Target, a pancreatic secretory trypsin inhibitor-like protein from Archosauria: MKATVLFLLLSLALCCYQGNAETGGAAGRGTEATCGNYNLRKGCTKIFDPICGTDNLLYGNECLLCFQNLQRNTNVRIKNRGMC

Starting design, a 93-residue minibinder: DMAAIKFLFLMIKLYREEIKKVVKEKKSSGHHKIKKIKKKAKKLFKELKKLKKELKKTMKELKSGGPPEEIKMKITIIMIKLEMVAMDIMELQ

Predicted structure:
């Protein structure tokens, strides 16, 4: 099974396991992530630095939040650094 | 929560199989960077082994009637770390 498929399956499971994305939070507050300089080749995967998104979902780091926004065509911002 | 733990054991197994497949394919094609790919794969196997140990520990806590909120958080963190490993596996290709 391709690693891309495994990633998507795990990403979906993680979203469901944490609960539904907050609908009102899409228009909420938070800080825009700095996504401009991330290199998708290596930028996201080495540092566990958790970020709580404005959707109340936990992301492994800021780069992963940026990657998921791109993948899902969303605009989740940073609610707070660290755990939700 | 037990279903999530069983799912993650399966995912770890599938991740290990994918890493082996990628290394085998790169080796068979005579890929010029195979030494770097094998070194990176070794690090990923170590990370997967570490996560498997954490998952086993979490499973024991669940079976012992441990606090459900802490167990859910530990499972969530393991899922996130596995998601990060999956990104590293995609970079091998």
């Amino acid at each position: 099974m391709k690693a891309t498929v495994l990633f998507l399956l795990l990403s979906l499971a993680l979203c469901c396991y944490q609960g539904n994305a907050e609908t009102g939070g899409a228009a909420g507050r938070g800080t825009e992530a700095t996504c401009g300089n991330y290199n998708l080749r290596k930028g996201c995967t080495k540092i566990f630095d958790p970020i709580c998104g404005t959707d109340n979902l936990l992301y492994g780091n800021e780069c992963l939040l940026c990657f998921q926004n791109l993948q899902r065509n969303t605009n989740v911002r940073i609610k707070n650094r660290g755990m939700c | 929560d037990m279903a999530a733990i069983k799912f993650l054991f399966l995912m770890i197994k599938l991740y290990r199989e994918e890493i082996k497949k990628v290394v085998k394919e790169k080796k068979s094609s005579g890929h010029h960077k195979i030494k770097k790919i094998k070194k990176k794969a070794k690090k990923l196997f170590k990370e997967l082994k570490k996560l498997k140990k954490e998952l086993k520990k979490t499973m024991k806590e669940l079976k012992s009637g441990g606090p459900p909120e802490e167990i859910k958080m530990k499972i969530t963190i393991i899922m996130i770390k596995l998601e990060m490993v999956a990104m590293d596996i995609m970079e091998l290709q």

The site had two parts. The target's N-terminal helix offered a largely hydrophobic face, including Leu6, Phe7, Leu10, Leu14 and Tyr17. Beside it lay a patch formed by Phe48, Leu58, Leu64 and Phe67, bordered by the basic Arg41, Lys42 and Lys46. The binder's third helix spanned both parts, while its first helix met the target's N-terminal helix.

All structures and binding effects here are model predictions, and experiments might show otherwise. Each mutant was built on the best design so far, the incumbent, and compared with it.

## Mutant 1

Binder Met79 went to Phe and Met84 to Asp. Met79 had touched target Leu10, Leu14 and Tyr17, and Met84 had lain against target Lys46, Ile47, Phe48 and Leu64. The model suggested lower affinity, and the swaps were dropped. No reliable bound structure emerged, but burying a carboxylate among hydrophobic residues was a plausible cost.

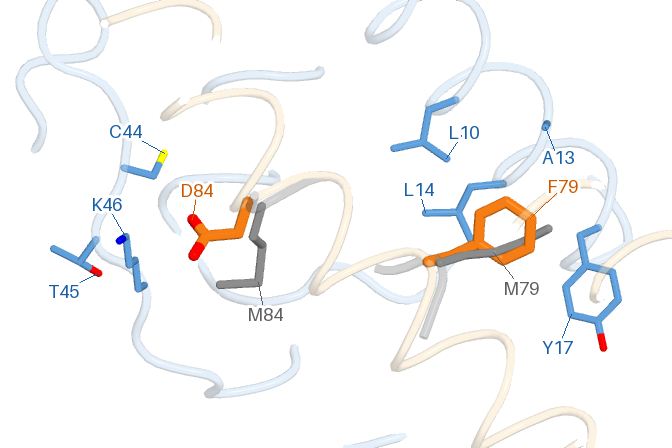
Met79 to Phe and Met84 to Asp, with old side chains gray, new ones orange, and target residues, including Leu14, Tyr17 and Lys46, blue. In every panel, a dashed line is a polar contact in that particular model; a bond that most other predictions lack is treated as absent in the text.

## Mutant 2

Binder Glu83 and Met84, midway along the third helix, both went to Trp. Glu83 had touched target Phe7 and hydrogen-bonded to Ser11 and Gln68. The prediction was weaker binding, so the incumbent stayed. The binder could not be placed confidently; perhaps the bulky indoles overfilled the interface.

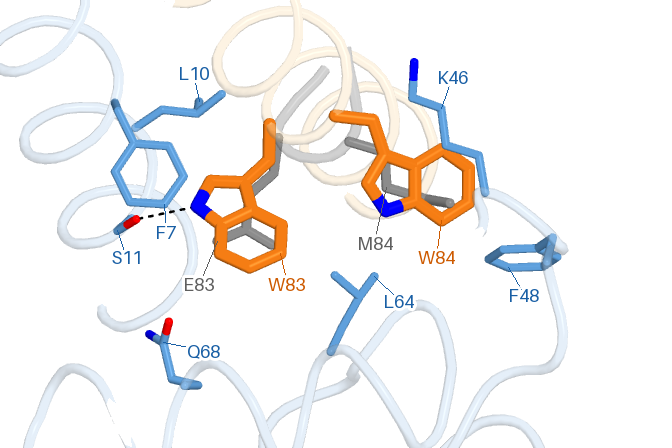
Glu83 and Met84 to Trp, near target Phe7, Ser11, Phe48 and Gln68.

## Mutant 3

Binder Asp1, hydrogen-bonded to target Tyr17, went to Thr, and binder Phe7, resting on target Ala13, went to Leu. These swaps were predicted to disfavor binding and were discarded. With no dependable structure, the cause remained open.

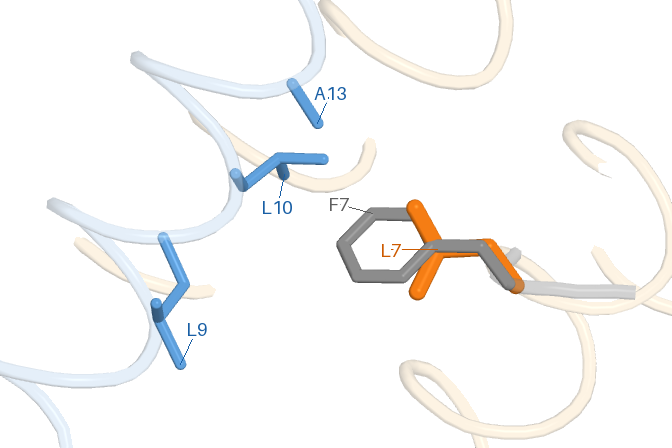
Binder Phe7 to Leu, near target Leu9, Leu10 and Ala13.

## Mutant 4

Binder Lys81, which lay on target Phe48, went to Tyr, and Leu82, which grazed target Leu10, went to Phe. Predicted affinity stayed about level with the incumbent, which was retained. Phe82 settled against Leu10, but Tyr81 found no lasting partner and binder Ile77 lost Phe48, so gains and losses may have cancelled.

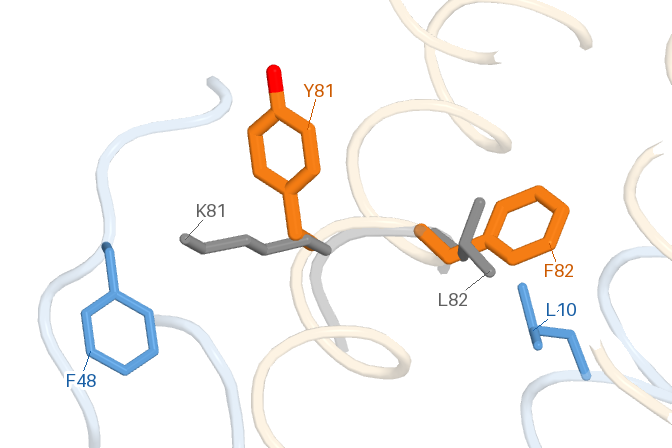
Lys81 to Tyr and Leu82 to Phe, near target Leu10 and Phe48.

## Mutant 5

Binder Leu82 again went to Phe, while Lys81, beside target Phe48, went to Gly. This pair left the modelled interaction much as it was and was not kept. Phe82 again met target Leu10, and Gly81 made no stable contact. Since Tyr and Gly fared alike, side chain 81 probably mattered little.

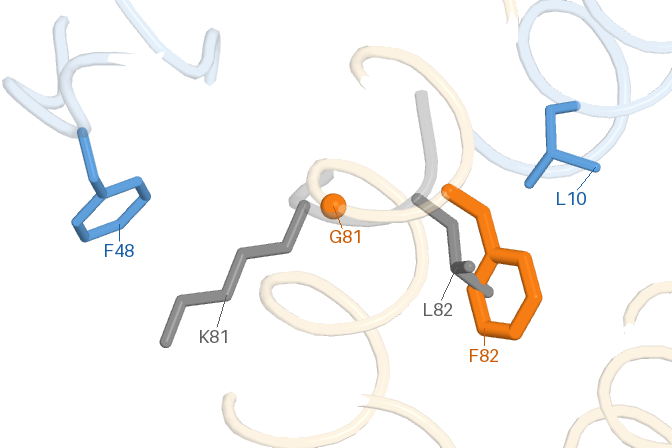
Lys81 to Gly and Leu82 to Phe, near target Leu10 and Phe48.

## Mutant 6

Binder Ile77, touching target Phe48 and Met83, went to Val, and Met79, on the target's N-terminal helix, went to Leu. The computed change in binding was a decrease, and the incumbent stood. No trustworthy complex was obtained. Both swaps preserved hydrophobic character, so the trouble may have been shorter reach or altered shape.

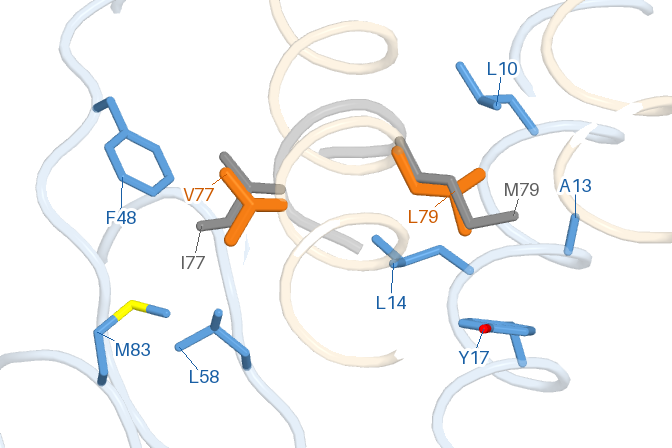
Ile77 to Val and Met79 to Leu, near target Leu14, Tyr17, Phe48 and Met83.

## Mutant 7

Binder Tyr15, lying on target Leu6 and Leu10, went to Thr, and Glu91, against target Lys42, went to Phe. The model suggested far higher affinity, and this mutant became the incumbent.

Phe91 spread across target Arg41, Lys42 and Gly43, while Thr15 only brushed Leu6. Binder Glu18 also gained a hydrogen bond to the backbone of target Ala3. An aromatic ring can lie along the hydrocarbon stems of basic side chains, which may explain the gain, though the smaller residue 15 could also have let the first helix settle. Neither swap was tested alone.

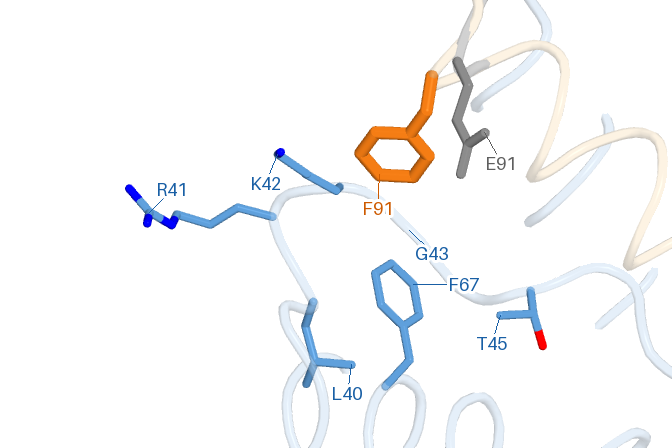
Glu91 to Phe, near target Arg41, Lys42, Gly43 and Phe67.

## Mutant 8

Binder Lys72 went to Arg and Leu82 to Lys. In the new incumbent, Lys72 had touched target Tyr17 and hydrogen-bonded to its backbone, and Leu82 had rested on target Leu10. Binding was expected to be far weaker, and both swaps were dropped. The new residues kept those neighbors, but the backbone hydrogen bonds to target Tyr17 and Ala3 disappeared. A charge against hydrophobic Leu10 probably added a penalty.

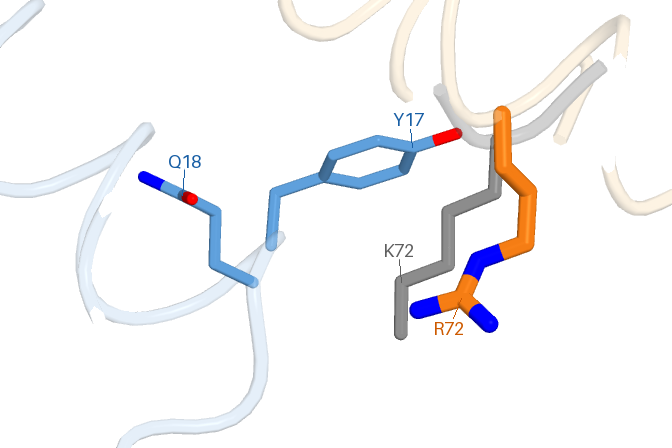
Lys72 to Arg, near target Tyr17 and Gln18.

## Mutant 9

Binder Thr76, touching target Gln18, went to Ile, and Glu83, bonded to target Ser11 and Gln68, went to Gln. Together they had a roughly neutral influence on predicted binding, and the incumbent remained. Ile76 added contact with target Tyr17 and Leu58, while Gln83 held Ser11 but lost Gln68 and Leu14. Extra packing may have offset a poorer polar fit.

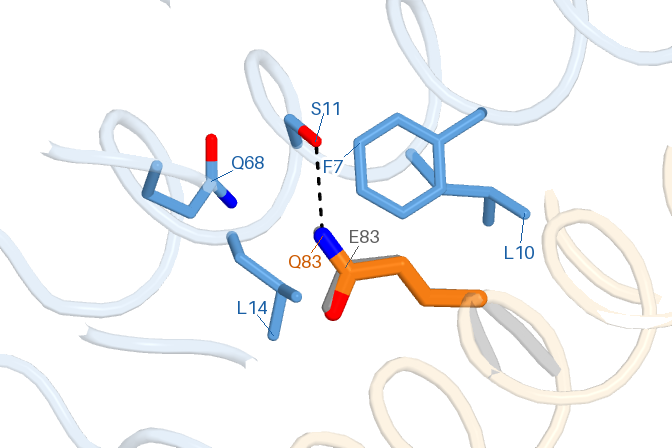
Glu83 to Gln, near target Phe7, Ser11 and Gln68.

## Mutant 10

Binder Met79, then touching target Ala13, Leu14 and Tyr17, went to Val, and the hydrogen-bonding Glu83 went to Leu. Predicted affinity sank below that of the incumbent, which stayed. Val79 reached only target Leu14, and Leu83 sat against target Ser11 without bonding to it. Either lost packing or unsatisfied polar groups could have been responsible.

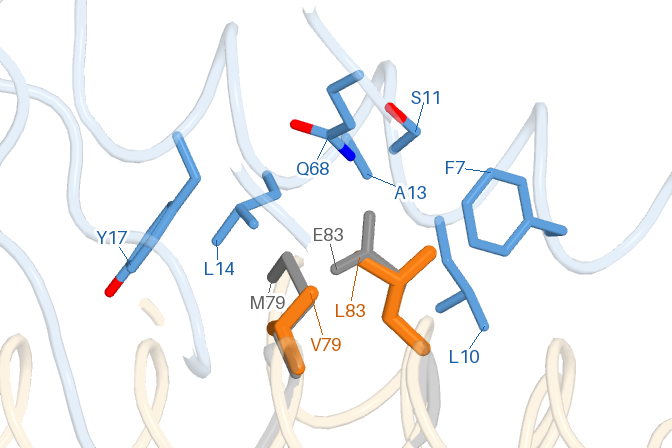
Met79 to Val and Glu83 to Leu, near target Ser11, Leu14, Tyr17 and Gln68.

## Mutant 11

Binder Ile77, on target Phe48 and Met83, went to Tyr, and Glu83, the partner of target Ser11 and Gln68, went to Asn. The upshot was a weaker modelled interaction, and the mutant was set aside. Asn83 bonded to Ser11 and the backbone of target Phe7 but missed Gln68. Tyr77 lost Met83, and binder Lys81 and Met84 came off Phe48, suggesting that the larger ring disturbed its neighbors.

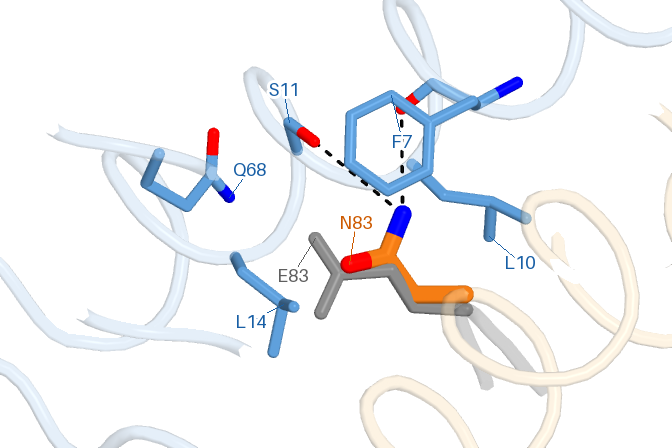
Glu83 to Asn, near target Phe7, Ser11 and Gln68.

## Mutant 12

Binder Thr76, beside target Gln18, went to Asp, and Ile89, on target Ala3, went to Val. Computed binding decreased, so neither swap was kept. Asp76 traded Gln18 for target Tyr17. Val89 still touched Ala3, but binder Glu18 lost its hydrogen bond there. The cost of stripping water from Asp76 was one possible cause.

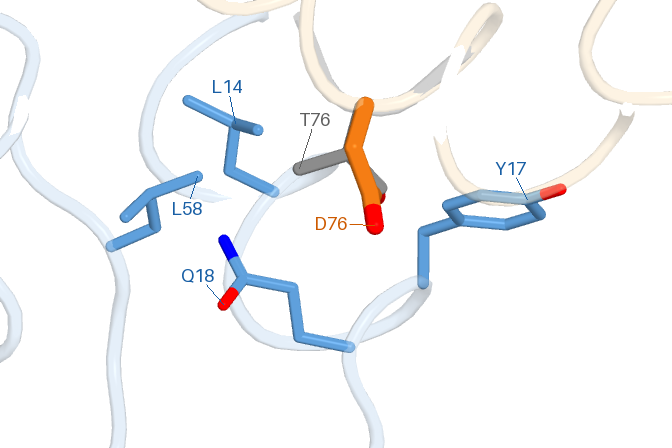
Thr76 to Asp, near target Tyr17, Gln18 and Leu58.

## Mutant 13

Binder Asp1 went to Met, Thr76 to Ile and Asp88 to Glu. The old residues had contacted target Tyr17, Gln18 and Lys46, respectively. The model suggested higher affinity, and all three swaps were carried forward.

Ile76 covered both Tyr17 and Gln18, Glu88 stayed on Lys46, and binder Met1 merely grazed Tyr17, without the former hydrogen bond. Binder Phe91 also reached target Phe67. Ile76 plausibly helped, this time with Glu83 intact, but its share could not be isolated.

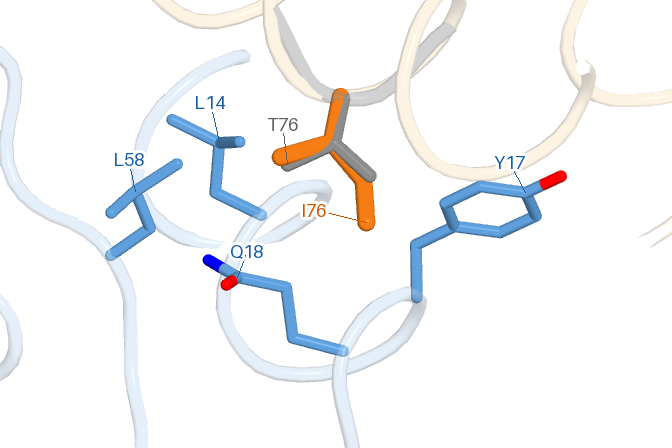
Thr76 to Ile, near target Tyr17, Gln18 and Leu58.

## Mutant 14

Binder Met11, touching target Leu6, Leu9 and Leu10, went to Gly, and Lys21, which had no regular target partner, went to Leu. Binding was expected to be about unchanged, and the incumbent stayed. Neither new residue engaged the target steadily, so the packing of Met11 seemed dispensable, unless Leu21 compensated indirectly.

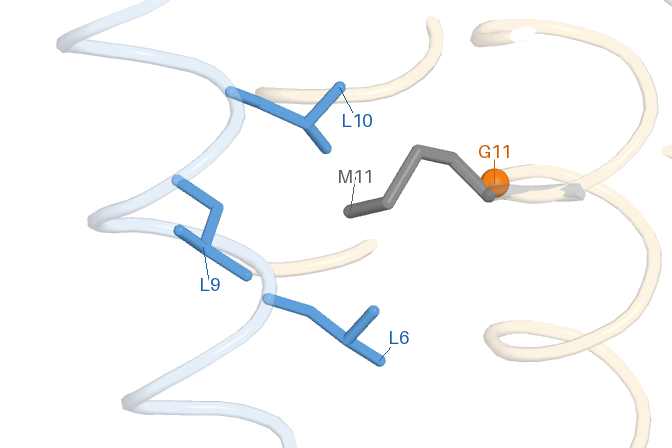
Met11 to Gly, near target Leu6, Leu9 and Leu10.

## Mutant 15

Binder Leu8, which skimmed target Leu10, went to Asn, and Leu44, on the second helix with no stable target contact, went to Val. These swaps were predicted to favor binding, giving a new incumbent. Neither new residue held on to the target. Binder Leu14 gained target Leu6, while binder Met11 and Met79 lost target Leu9 and Tyr17, respectively. These shifts did not explain the improvement.

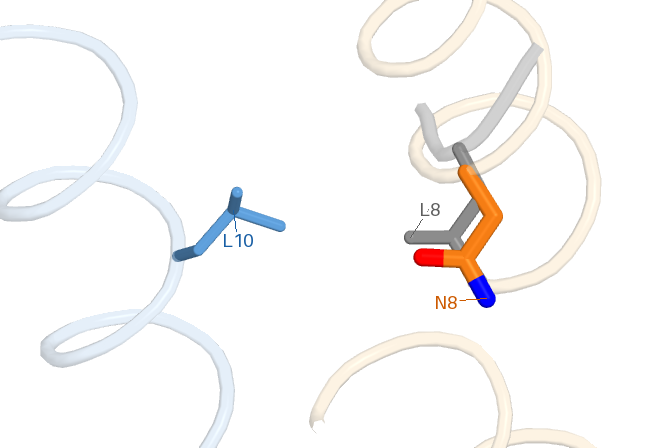
Leu8 to Asn, near target Leu10.

## Mutant 16

Binder Thr15, just within reach of target Leu6, went to Ser, and Leu82, on target Leu10, went to Tyr. Predicted affinity fell below the incumbent's, and the pair was rejected. Both positions kept their partners, but binder Phe7 lost Leu10, Lys81 lost target Phe48, and Glu18 lost its bond to target Ala3. The helices may have shifted against the target.

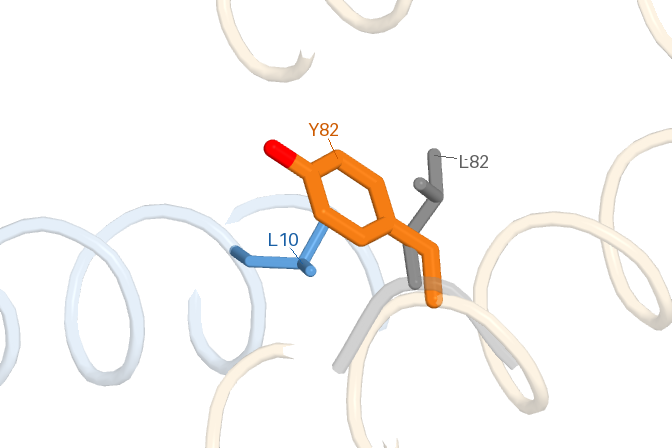
Leu82 to Tyr, near target Leu10.

## Mutant 17

Binder Phe7 went to Leu, Glu83 to Ile and Ala86 to Leu. The first had touched target Leu10 and Ala13, the second had bonded to target Ser11 and Gln68, and the third had nestled against target Leu6 and Phe7. The result was a far weaker modelled interaction, and the incumbent stood. No credible complex emerged, but Ile83 could not supply side-chain hydrogen bonds, and Leu86 may have crowded a tight space.

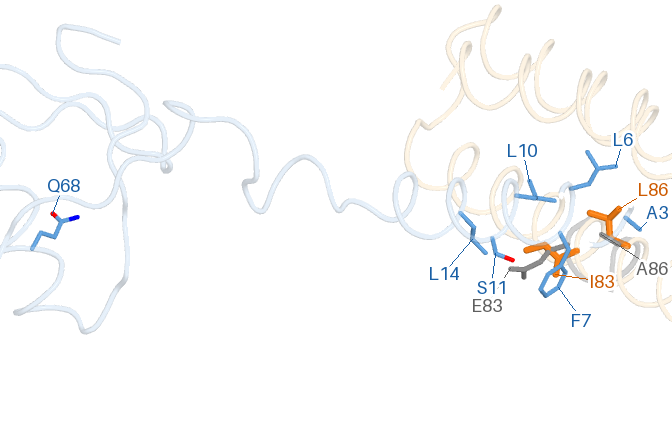
Glu83 to Ile and Ala86 to Leu, near target Leu6, Phe7, Ser11 and Gln68.

## The resulting design

Mutant 15 was the overall best, predicted to bind far better than the start, with a confidently modelled interface. It carried Asp1 to Met, Leu8 to Asn, Tyr15 to Thr, Leu44 to Val, Thr76 to Ile, Asp88 to Glu and Glu91 to Phe.

Its sequence: MMAAIKFNFLMIKLTREEIKKVVKEKKSSGHHKIKKIKKKAKKVFKELKKLKKELKKTMKELKSGGPPEEIKMKIIIIMIKLEMVAMEIMFLQ

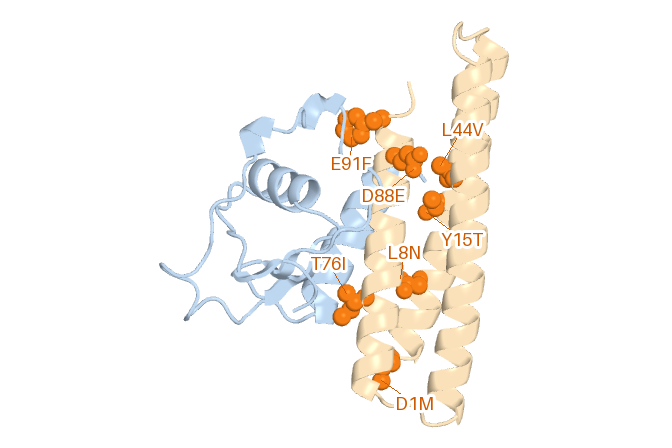
The final complex, with the target pale blue, the binder pale orange, and side chains that differ from the start as orange spheres.

## What the predictions favored

The binder's third helix carried most of the interface. The predictions favored hydrophobic side chains with enough reach: Ile76 on target Tyr17 and Gln18, Ile77 on target Phe48 and Met83, and Met79 on target Ala13 and Leu14. Binder Ile80, Met84, Met87 and Met90 completed the face over target Phe7, Phe48, Leu58 and Leu64. Amid this packing, position 83 appeared to need a long polar side chain, preferably Glu, to reach both target Ser11 and Gln68. The largest gain paired an aromatic residue 91, against target Arg41 to Gly43, with a smaller Thr15, and brought a hydrogen bond from binder Glu18 to target Ala3.

The predictions disfavored designs with a charge at binder position 76, 82 or 84, a hydrophobic or shorter residue at 83, a replacement for Met79, or extra bulk at 77, 84 or 86. Positions 11 and 81 looked tolerant. Because swaps always came in groups, each preference remained an inference about its position.